The target was a PB1 domain-containing protein from Noctuidae.

Target sequence: MPTQLVNQDNHQNDVRVKTVYNGDVMITYINHNINFEEFTQEMVAICRFMPDQVFTMKWVDEEGDPCTISTQLELDEALRLYEINRDSELTVHGVGTAAPQDGAANFHPN

Starting antibody Fv, numbered sequentially along each chain: VH: QVQLVQSGAEVKKPGSSVKVSCKASGYTFNINLINWVRQAPGQGLEWMGRVFIDFGDTDYAEKFKKRVTITADKSTSTAYMELSSLRSEDTAVYYCARGILFSTGGDYWGQGTLVTVSS VL: EIVLTQSPDFQSVTPKEKVTITCSANSAVLVMYWYQQKPDQSPKLWVHGTSKLASGVPSRFSGSGSGTDFTLTINSLEAEDAATYYCHHFNAVSTTFGGGTKVEIK

Computed backbone of the complex, before any changes:
């Protein structure tokens, strides 16, 4: 019941996150001051990314456009817009990619 | 208000099994996960396993993999942990928790269930 | 499998003095969490995201670290800080805790 939950006292300062990966949908709540490393680690656990799996995270803005979350600044912007727009939830897509690359420059889930 | 309420204390004999319940209220049970953690007297926290409620997937600590079964009943919003082939070393307080994975909306633990294994 | 090793096991510290607790992981991790536990109580999340204090946690606490080495610090110990502190990490398949550090008032 992602959009039907009571958005009152017990989650007042939390961000409601709808995570979509591999056809699955998970609803979780994160602290608004979450940092990027913490956010990444929680997505690894929710999406069950394996240690050698390369993935990206994207959120969907007000216009329906996918925006990457790959830095602290991008996470901060997503959370800022969520707050300003008074959104009921932040929709995040986990996108798994091909086998790990030689350089391992993006995400390396632990 | 989020609550996790566990079943009462138990006294068991070696070789038997125990099943501890954890009833959740105040949030959407099905889209979250439940961890089980135990603590022997005077000792540290020991993770036993978890269940992802909606998928039904489980992960078990290697130490307990052969003796623990973690389940959930969506219709009653209740998680269960069953530990078999009990030994005296299994005497501990057993906790269910939602807060070990921060993404599940904060840090919520049951009150704990003391299981005493003695002859 | 991530293994967390805490040091020291015990500290007895004079009030107002600094407490330093370390947690070492057997391989690099992105982030560390800390729990406080008092006798006969459930653990409480104390520090998340390595350095962020949980709600209601006094500012005398701080967390830091990266890679394999993480630290929880109490810069001026108060009586109510006497407790056992655990570091904690999780991934896609498991959760783990350090062995704990008991802090006592001398």
């Amino acid at each position: 019941m992602p959009t039907q939950l009571v958005n009152q006292d017990n989650h007042q300062n939390d961000v409601r996150v709808k995570t979509v990966y591999n056809g699955d949908v998970m609803i979780t709540y994160i602290n608004h001051n979450i940092n990027f490393e913490e956010f990444t680690q929680e997505m690894v656990a929710i999406c069950r990314f394996m240690p050698d799996q390369v993935f990206t995270m994207k959120w969907v803005d007000e216009e329906g456009d996918p925006c990457t979350i790959s830095t602290q600044l991008e996470l901060d912007e997503a959370l800022r817009l969520y707050e300003i727009n008074r959104d009921s939830e932040l929709t995040v897509h986990g996108v798994g990619t091909a086998a790990p690359q030689d350089g391992a420059a993006n995400f390396h889930p632990n | 208000q989020v609550q996790l309420v566990q079943s009462g204390a138990e006294v068991k004999k070696p070789g038997s099994s125990v099943k501890v319940s954890c009833k959740a209220s105040g949030y959407t049970f099905n889209i979250n996960l439940i961890n089980w953690v135990r603590q022997a007297p005077g000792q540290g926290l020991e993770w036993m396993g978890r269940v992802f409620i909606d998928f039904g997937d489980t992960d078990y600590a290697e130490k307990f993999k052969k003796r623990v079964t973690i389940t959930a009943d969506k219709s009653t919003s209740t998680a269960y942990m069953e530990l078999s082939s009990l030994r005296s070393e299994d005497t501990a307080v057993y906790y269910c928790a939602r807060g070990i994975l921060f993404s599940t909306g904060g840090d919520y633990w049951g009150q704990g269930t003391l299981v005493t294994v003695s002859s | 499998e991530i293994v967390l090793t805490q040091s020291p096991d015990f500290q007895s510290v004079t009030p107002k003095e600094k407490v330093t607790i370390t947690c070492s992981a057997n391989s690099a991790v992105l982030v560390m969490y800390w729990y406080q536990q008092k006798p006969d109580q459930s653990p409480k999340l104390w520090v998340h995201g390595t350095s962020k204090l949980a709600s209601g946690v006094p500012s005398r606490f701080s967390g830091s670290g990266s890679g394999t080495d993480f630290t929880l610090t109490i810069n001026s110990l108060e009586a109510e800080d006497a407790a056992t502190y655990y570091c904690h990490h999780f991934n896609a398949v498991s959760t783990t805790f350090g062995g704990g550090t008991k802090v006592e008032i001398k």

All structures and outcomes here came from computational prediction, and none was measured in an experiment.

Trial 1 made heavy I100->G and T104->S, both in CDR-H3. I100 had no steady contact with the target, and T104 only grazed target Y29. Predicted binding was about the same, so the starting design remained the reference. The pose shifted and heavy D57 picked up a salt bridge to target R48, but neither new residue held a contact. The two original side chains were probably contributing little in this setting.

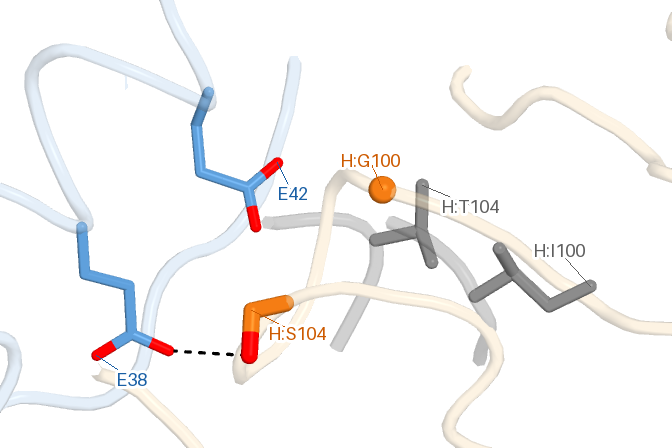
Heavy T104->S and I100->G near target E38 and E42, with old side chains in gray, new ones in orange and target residues in blue. In every panel, a dashed line is a polar contact in that particular model; the discussion ignores those that don't recur across predictions.

Trial 2 paired heavy T104->S with light K52->N in CDR-L2. While T104 lay at the edge of target Y29, K52 had packed against target N33 and hydrogen-bonded to its backbone. The variant was predicted to bind better and became the reference. S104 brushed target N31 and E42, light N52 brushed target N33, N35 and E38, and heavy F52 moved from target R48 to M26. With a hydrogen bond lost and only faint contacts at the substituted positions, the gain had no obvious structural explanation.

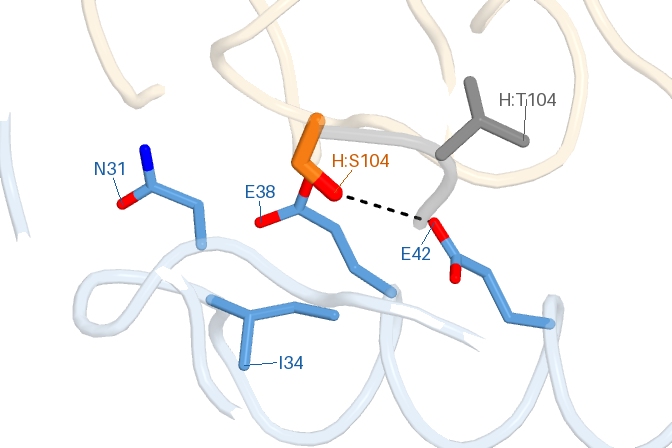
Heavy T104->S with target N31, I34, E38 and E42.

Trial 3 tried heavy S104->Q and light V31->H. The serine had been in light contact with target N31 and E42, whereas the CDR-L1 valine sat against E37, E38 and Q41 on the target's helix. Predicted binding was much weaker, and both substitutions were dropped. The model could not place the antibody with confidence, leaving no new contacts to inspect. A bulky, polar histidine may have fitted poorly where valine had nestled against the helix, although the longer glutamine could also have been responsible.

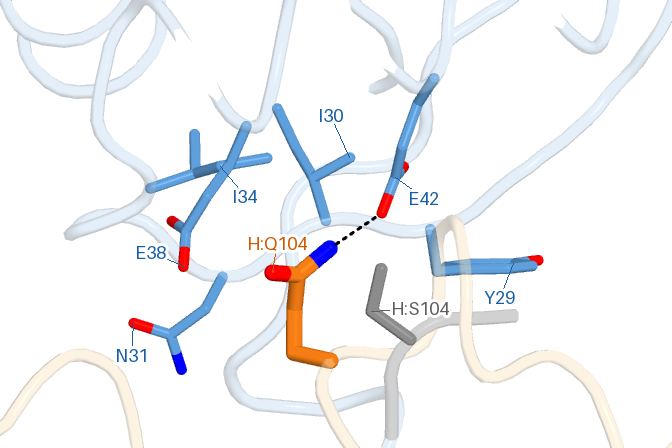
Heavy S104->Q with target Y29, I30, N31, I34, E38 and E42.

In trial 4, heavy D57->I in CDR-H2 came with light T95->S in CDR-L3. Neither original residue had a steady partner on the target. By the model, this design was more likely to bind, and it took over as the reference. In a shifted pose, I57 just reached target R48, S95 made no contact, and the backbone of heavy T28 hydrogen-bonded to target D9. Isoleucine can lie along the aliphatic part of an arginine, which may have helped, but the contact was slight and neither substitution was tested alone.

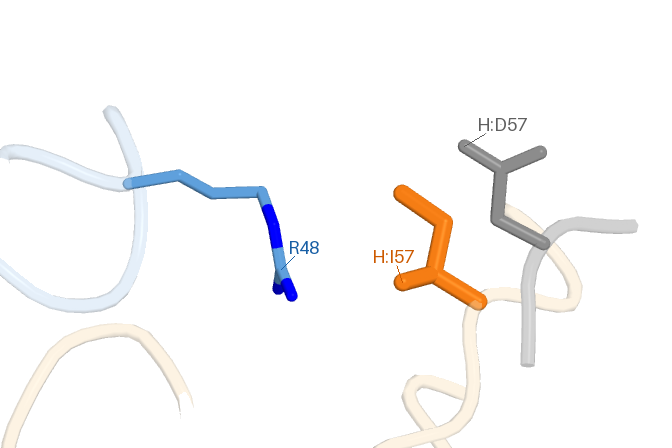
Heavy D57->I beside target R48.

Trial 5 combined heavy I57->F, heavy D59->S and light L30->Y. I57 had skimmed target R48, D59 had formed a salt bridge with that arginine, and L30 had rested on target T40. The model predicted far worse binding, so the reference stood. The pose moved, and although F57 packed on R48, S59 scarcely reached it and light Y30 only glanced off target E37. Losing the salt bridge was a plausible cause, since serine cannot balance arginine's charge, but the lost leucine packing may have mattered too.

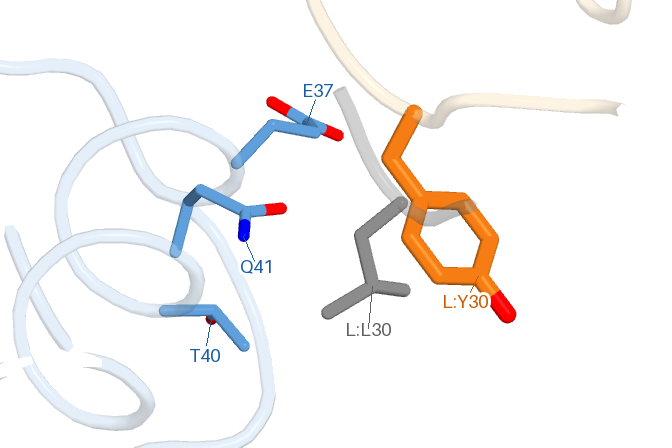
Light L30->Y with target E37, T40 and Q41.

Trial 6 made three conservative substitutions: heavy L101->I, heavy S104->T and light Y33->F. L101 had packed on target A45, S104 had lightly touched target N31 and E38, and Y33 had leaned on E38. Predicted binding hardly changed, and none was kept. In a shifted pose, I101 and T104 made only marginal contacts around target E42, while F33 still packed on E38. This suggested that the ring at light 33 mattered more than its hydroxyl.

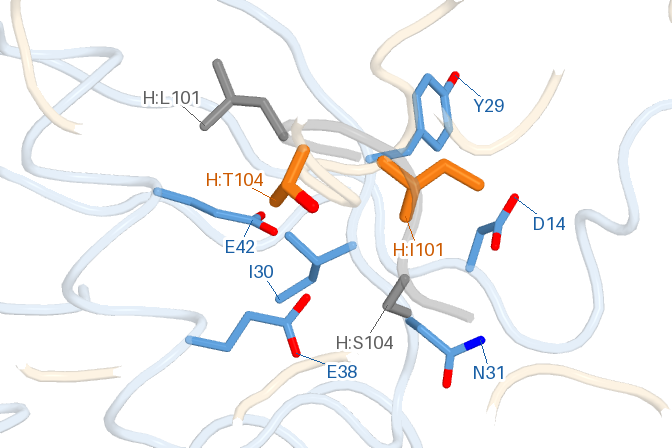
Heavy S104->T and L101->I with target D14, Y29, I30, N31, E38 and E42.

Trial 7 put heavy F102->L together with heavy S104->T. F102 had lain against T28 on a target strand and I46 on the helix, while S104 had only its faint contacts with target N31 and E38. The variant was predicted to bind about as well as the reference, which stayed. The pose shifted, leaving L102 just within reach of target E42, but T104 packed on target I30 and hydrogen-bonded to the backbone of target Y29. The gain at one position may have offset the loss at the other.

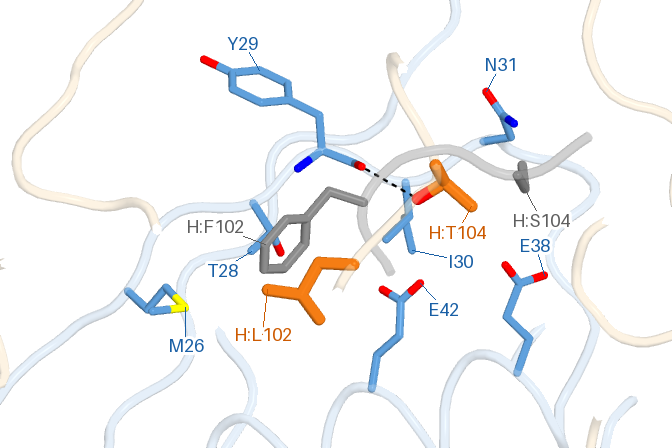
Heavy S104->T and F102->L with target M26, T28, Y29, I30, N31, E38 and E42.

Trial 8 changed the light chain with V31->Y, G49->H and F90->T. V31 had packed on target E37, E38 and Q41, and the backbone of G49 had hydrogen-bonded to target N35. F90, in CDR-L3, had covered target Q41, E42 and A45, with a backbone hydrogen bond to Q41. This design was much less likely to bind, by the model, and was set aside. No reliable pose emerged. Enlarging two small residues while removing an aromatic ring probably spoiled the fit to the helix, though their individual effects could not be separated.

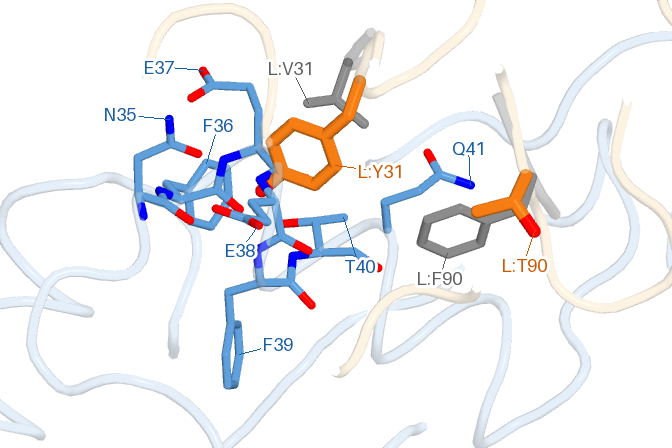
Light V31->Y and F90->T with target residues N35 through Q41.

Trial 9 introduced heavy F29->S, D54->E and G99->L, one in each heavy CDR. None of the original residues made steady contact with the target. Predicted binding was stronger, and this became the reference. The pose shifted so that S29 hydrogen-bonded to the backbone of target I27, while its neighbor heavy N30 bonded to the backbone of target V25 and I27 and packed on M26. E54 and L99 made no steady contacts, and a few older ones disappeared, including the bond from heavy T28 to target D9. A small polar residue may have let CDR-H1 settle against the target strand's backbone, but the other two substitutions could have helped by reshaping their loops.

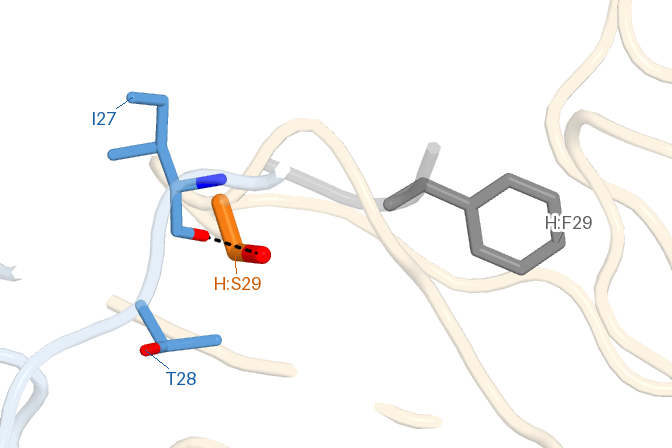
Heavy F29->S beside target I27 and T28.

Trial 10 tested heavy I100->L, light L30->T and light Y33->W. I100 had grazed target E38, L30 had packed on target E37 and T40, and Y33 had packed on E38. The prediction showed no clear change in binding, and the reference was retained. L100 now packed on target E42 and I46, and W33 hydrogen-bonded to E38 while packing on it and Q41. T30, however, only brushed E37 and Q41. The helix apparently had room for a larger ring, and the weaker packing at light 30 may have canceled any benefit.

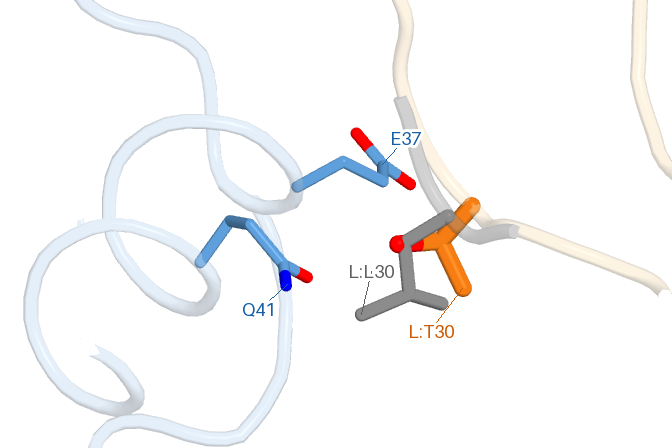
Light L30->T with target E37 and Q41.

Trial 11 made heavy G26->W and Y27->N, at CDR-H1 positions with no steady target contact. Predicted binding stayed level, and neither was carried forward. Both new residues merely skimmed target D9, so these positions were probably too peripheral for even large chemical changes to count.

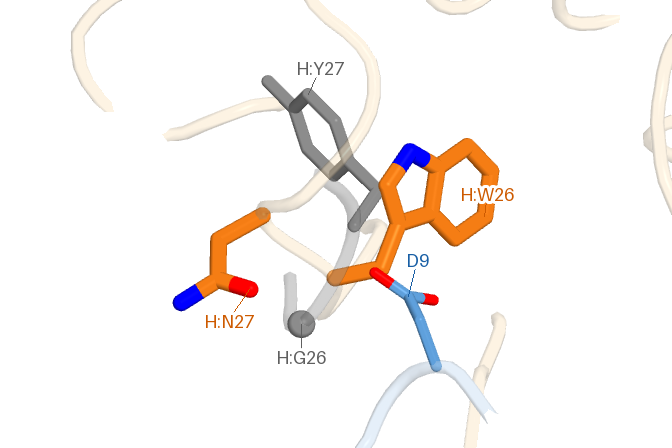
Heavy G26->W and Y27->N near target D9.

Trial 12 tried heavy R50->S and F52->Y. R50 had sat close to the like charge of target R48, and F52 had lightly touched target A45 and R48. The variant was predicted to bind neither better nor worse, leaving the reference in place. S50 made no contact, Y52 hydrogen-bonded to the backbone of A45, and Y52, heavy F55 and heavy I57 all packed on target F107. These apparently favorable changes did not account for the flat result, though the arginine repulsion may have been mild with heavy D59 also beside R48.

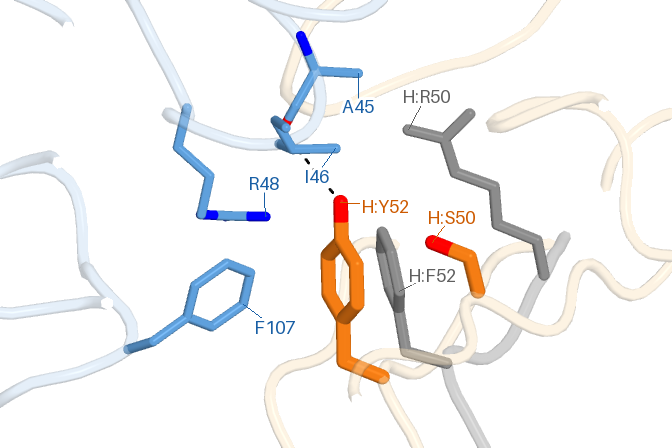
Heavy F52->Y and R50->S with target A45, I46, R48 and F107.

Trial 13 repeated heavy F102->L and S104->T on the newer reference. Here F102 had packed on target T28 and I46, with a backbone hydrogen bond to target E42, while S104 had hydrogen-bonded to target D14 and packed on I30 and N31. Again predicted binding was essentially unchanged, and the pair was not adopted. L102 kept the packing but not the backbone bond, and T104 kept the serine's contacts and added target Y29. Another hydrophobic side chain at 102 and another small hydroxyl one at 104 seemed able to do the same jobs.

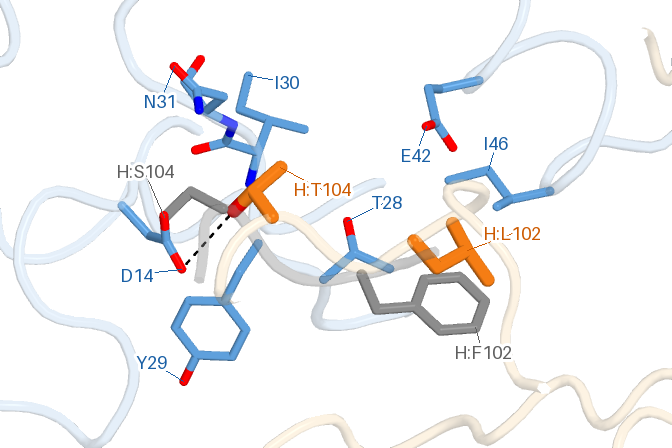
Heavy S104->T and F102->L with target D14, T28, Y29, I30, N31, E42 and I46.

Trial 14 combined light Y33->V and G49->F. The tyrosine had rested on target E38, and the glycine had made its backbone hydrogen bond to target N35. Predicted binding fell sharply, so the reference was kept. V33 had no steady contact, and F49 packed on N35 and E37 without that hydrogen bond. Light H48 also lost its packing on E38, as did light H89 on target Q41. The missing ring, the added bulk or both probably loosened the light chain's hold on the helix.

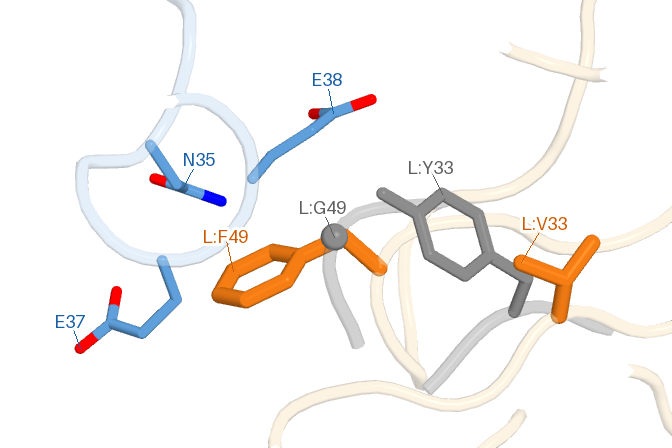
Light G49->F and Y33->V with target N35, E37 and E38.

Trial 15 made heavy Y27->N and, in the framework, light H48->K. Y27 had no steady contact, whereas H48 had both packed on and hydrogen-bonded to target E38. By the model, the variant was about as likely to bind as the reference, and it was not kept. N27 stayed clear of the target. K48 packed on E38 without a hydrogen bond or salt bridge, and light V31 lost its packing there. The opposite charge apparently offered no net advantage over histidine.

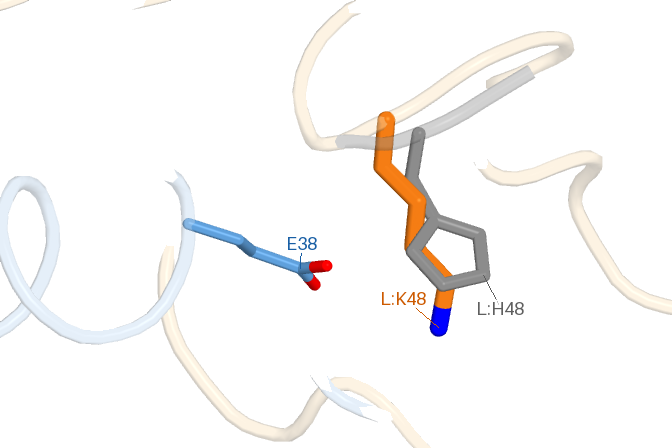
Light H48->K beside target E38.

The best design overall was the one from trial 9, carrying heavy F29->S, D54->E, D57->I, G99->L and T104->S with light K52->N and T95->S. It was predicted to bind far better than the starting antibody, and its interface was modeled with confidence.

Final sequence: VH: QVQLVQSGAEVKKPGSSVKVSCKASGYTSNINLINWVRQAPGQGLEWMGRVFIEFGITDYAEKFKKRVTITADKSTSTAYMELSSLRSEDTAVYYCARLILFSSGGDYWGQGTLVTVSS VL: EIVLTQSPDFQSVTPKEKVTITCSANSAVLVMYWYQQKPDQSPKLWVHGTSNLASGVPSRFSGSGSGTDFTLTINSLEAEDAATYYCHHFNAVSSTFGGGTKVEIK

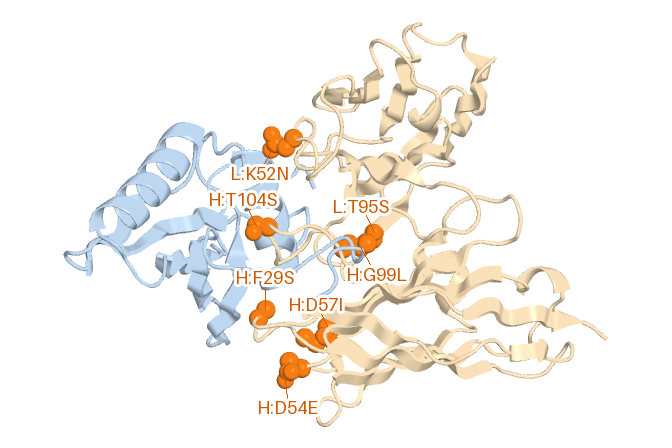
The whole final complex, with the target in pale blue, the binder in pale orange and side chains that differ from the start as orange spheres.

Taken together, the predictions favored a binder that held the target's helix and neighboring strand at once. On the helix, around target E37, E38 and Q41, they favored a compact valine at light 31, an aromatic ring at light 33 and phenylalanine at light 90, with glycine at light 49 beside target N35. Histidine or lysine served at light 48. Along the strand, they favored small polar residues at heavy 29 and 30 to bond with the backbone of target V25 and I27. Heavy 102 suited phenylalanine or leucine against target T28 and I46, and heavy 104 suited serine or threonine near target D14 and I30. Target R48 was best met by aspartate at heavy 59, with isoleucine alongside at heavy 57.

The predictions argued against bulky residues at light 31 or 49, removing the rings at light 33 or 90, glutamine at heavy 104 and giving up the heavy D59 salt bridge, although each was tested only alongside other substitutions. Extra contacts alone often left predicted binding unchanged, while the large losses all came in trials that altered the light chain where it met the helix.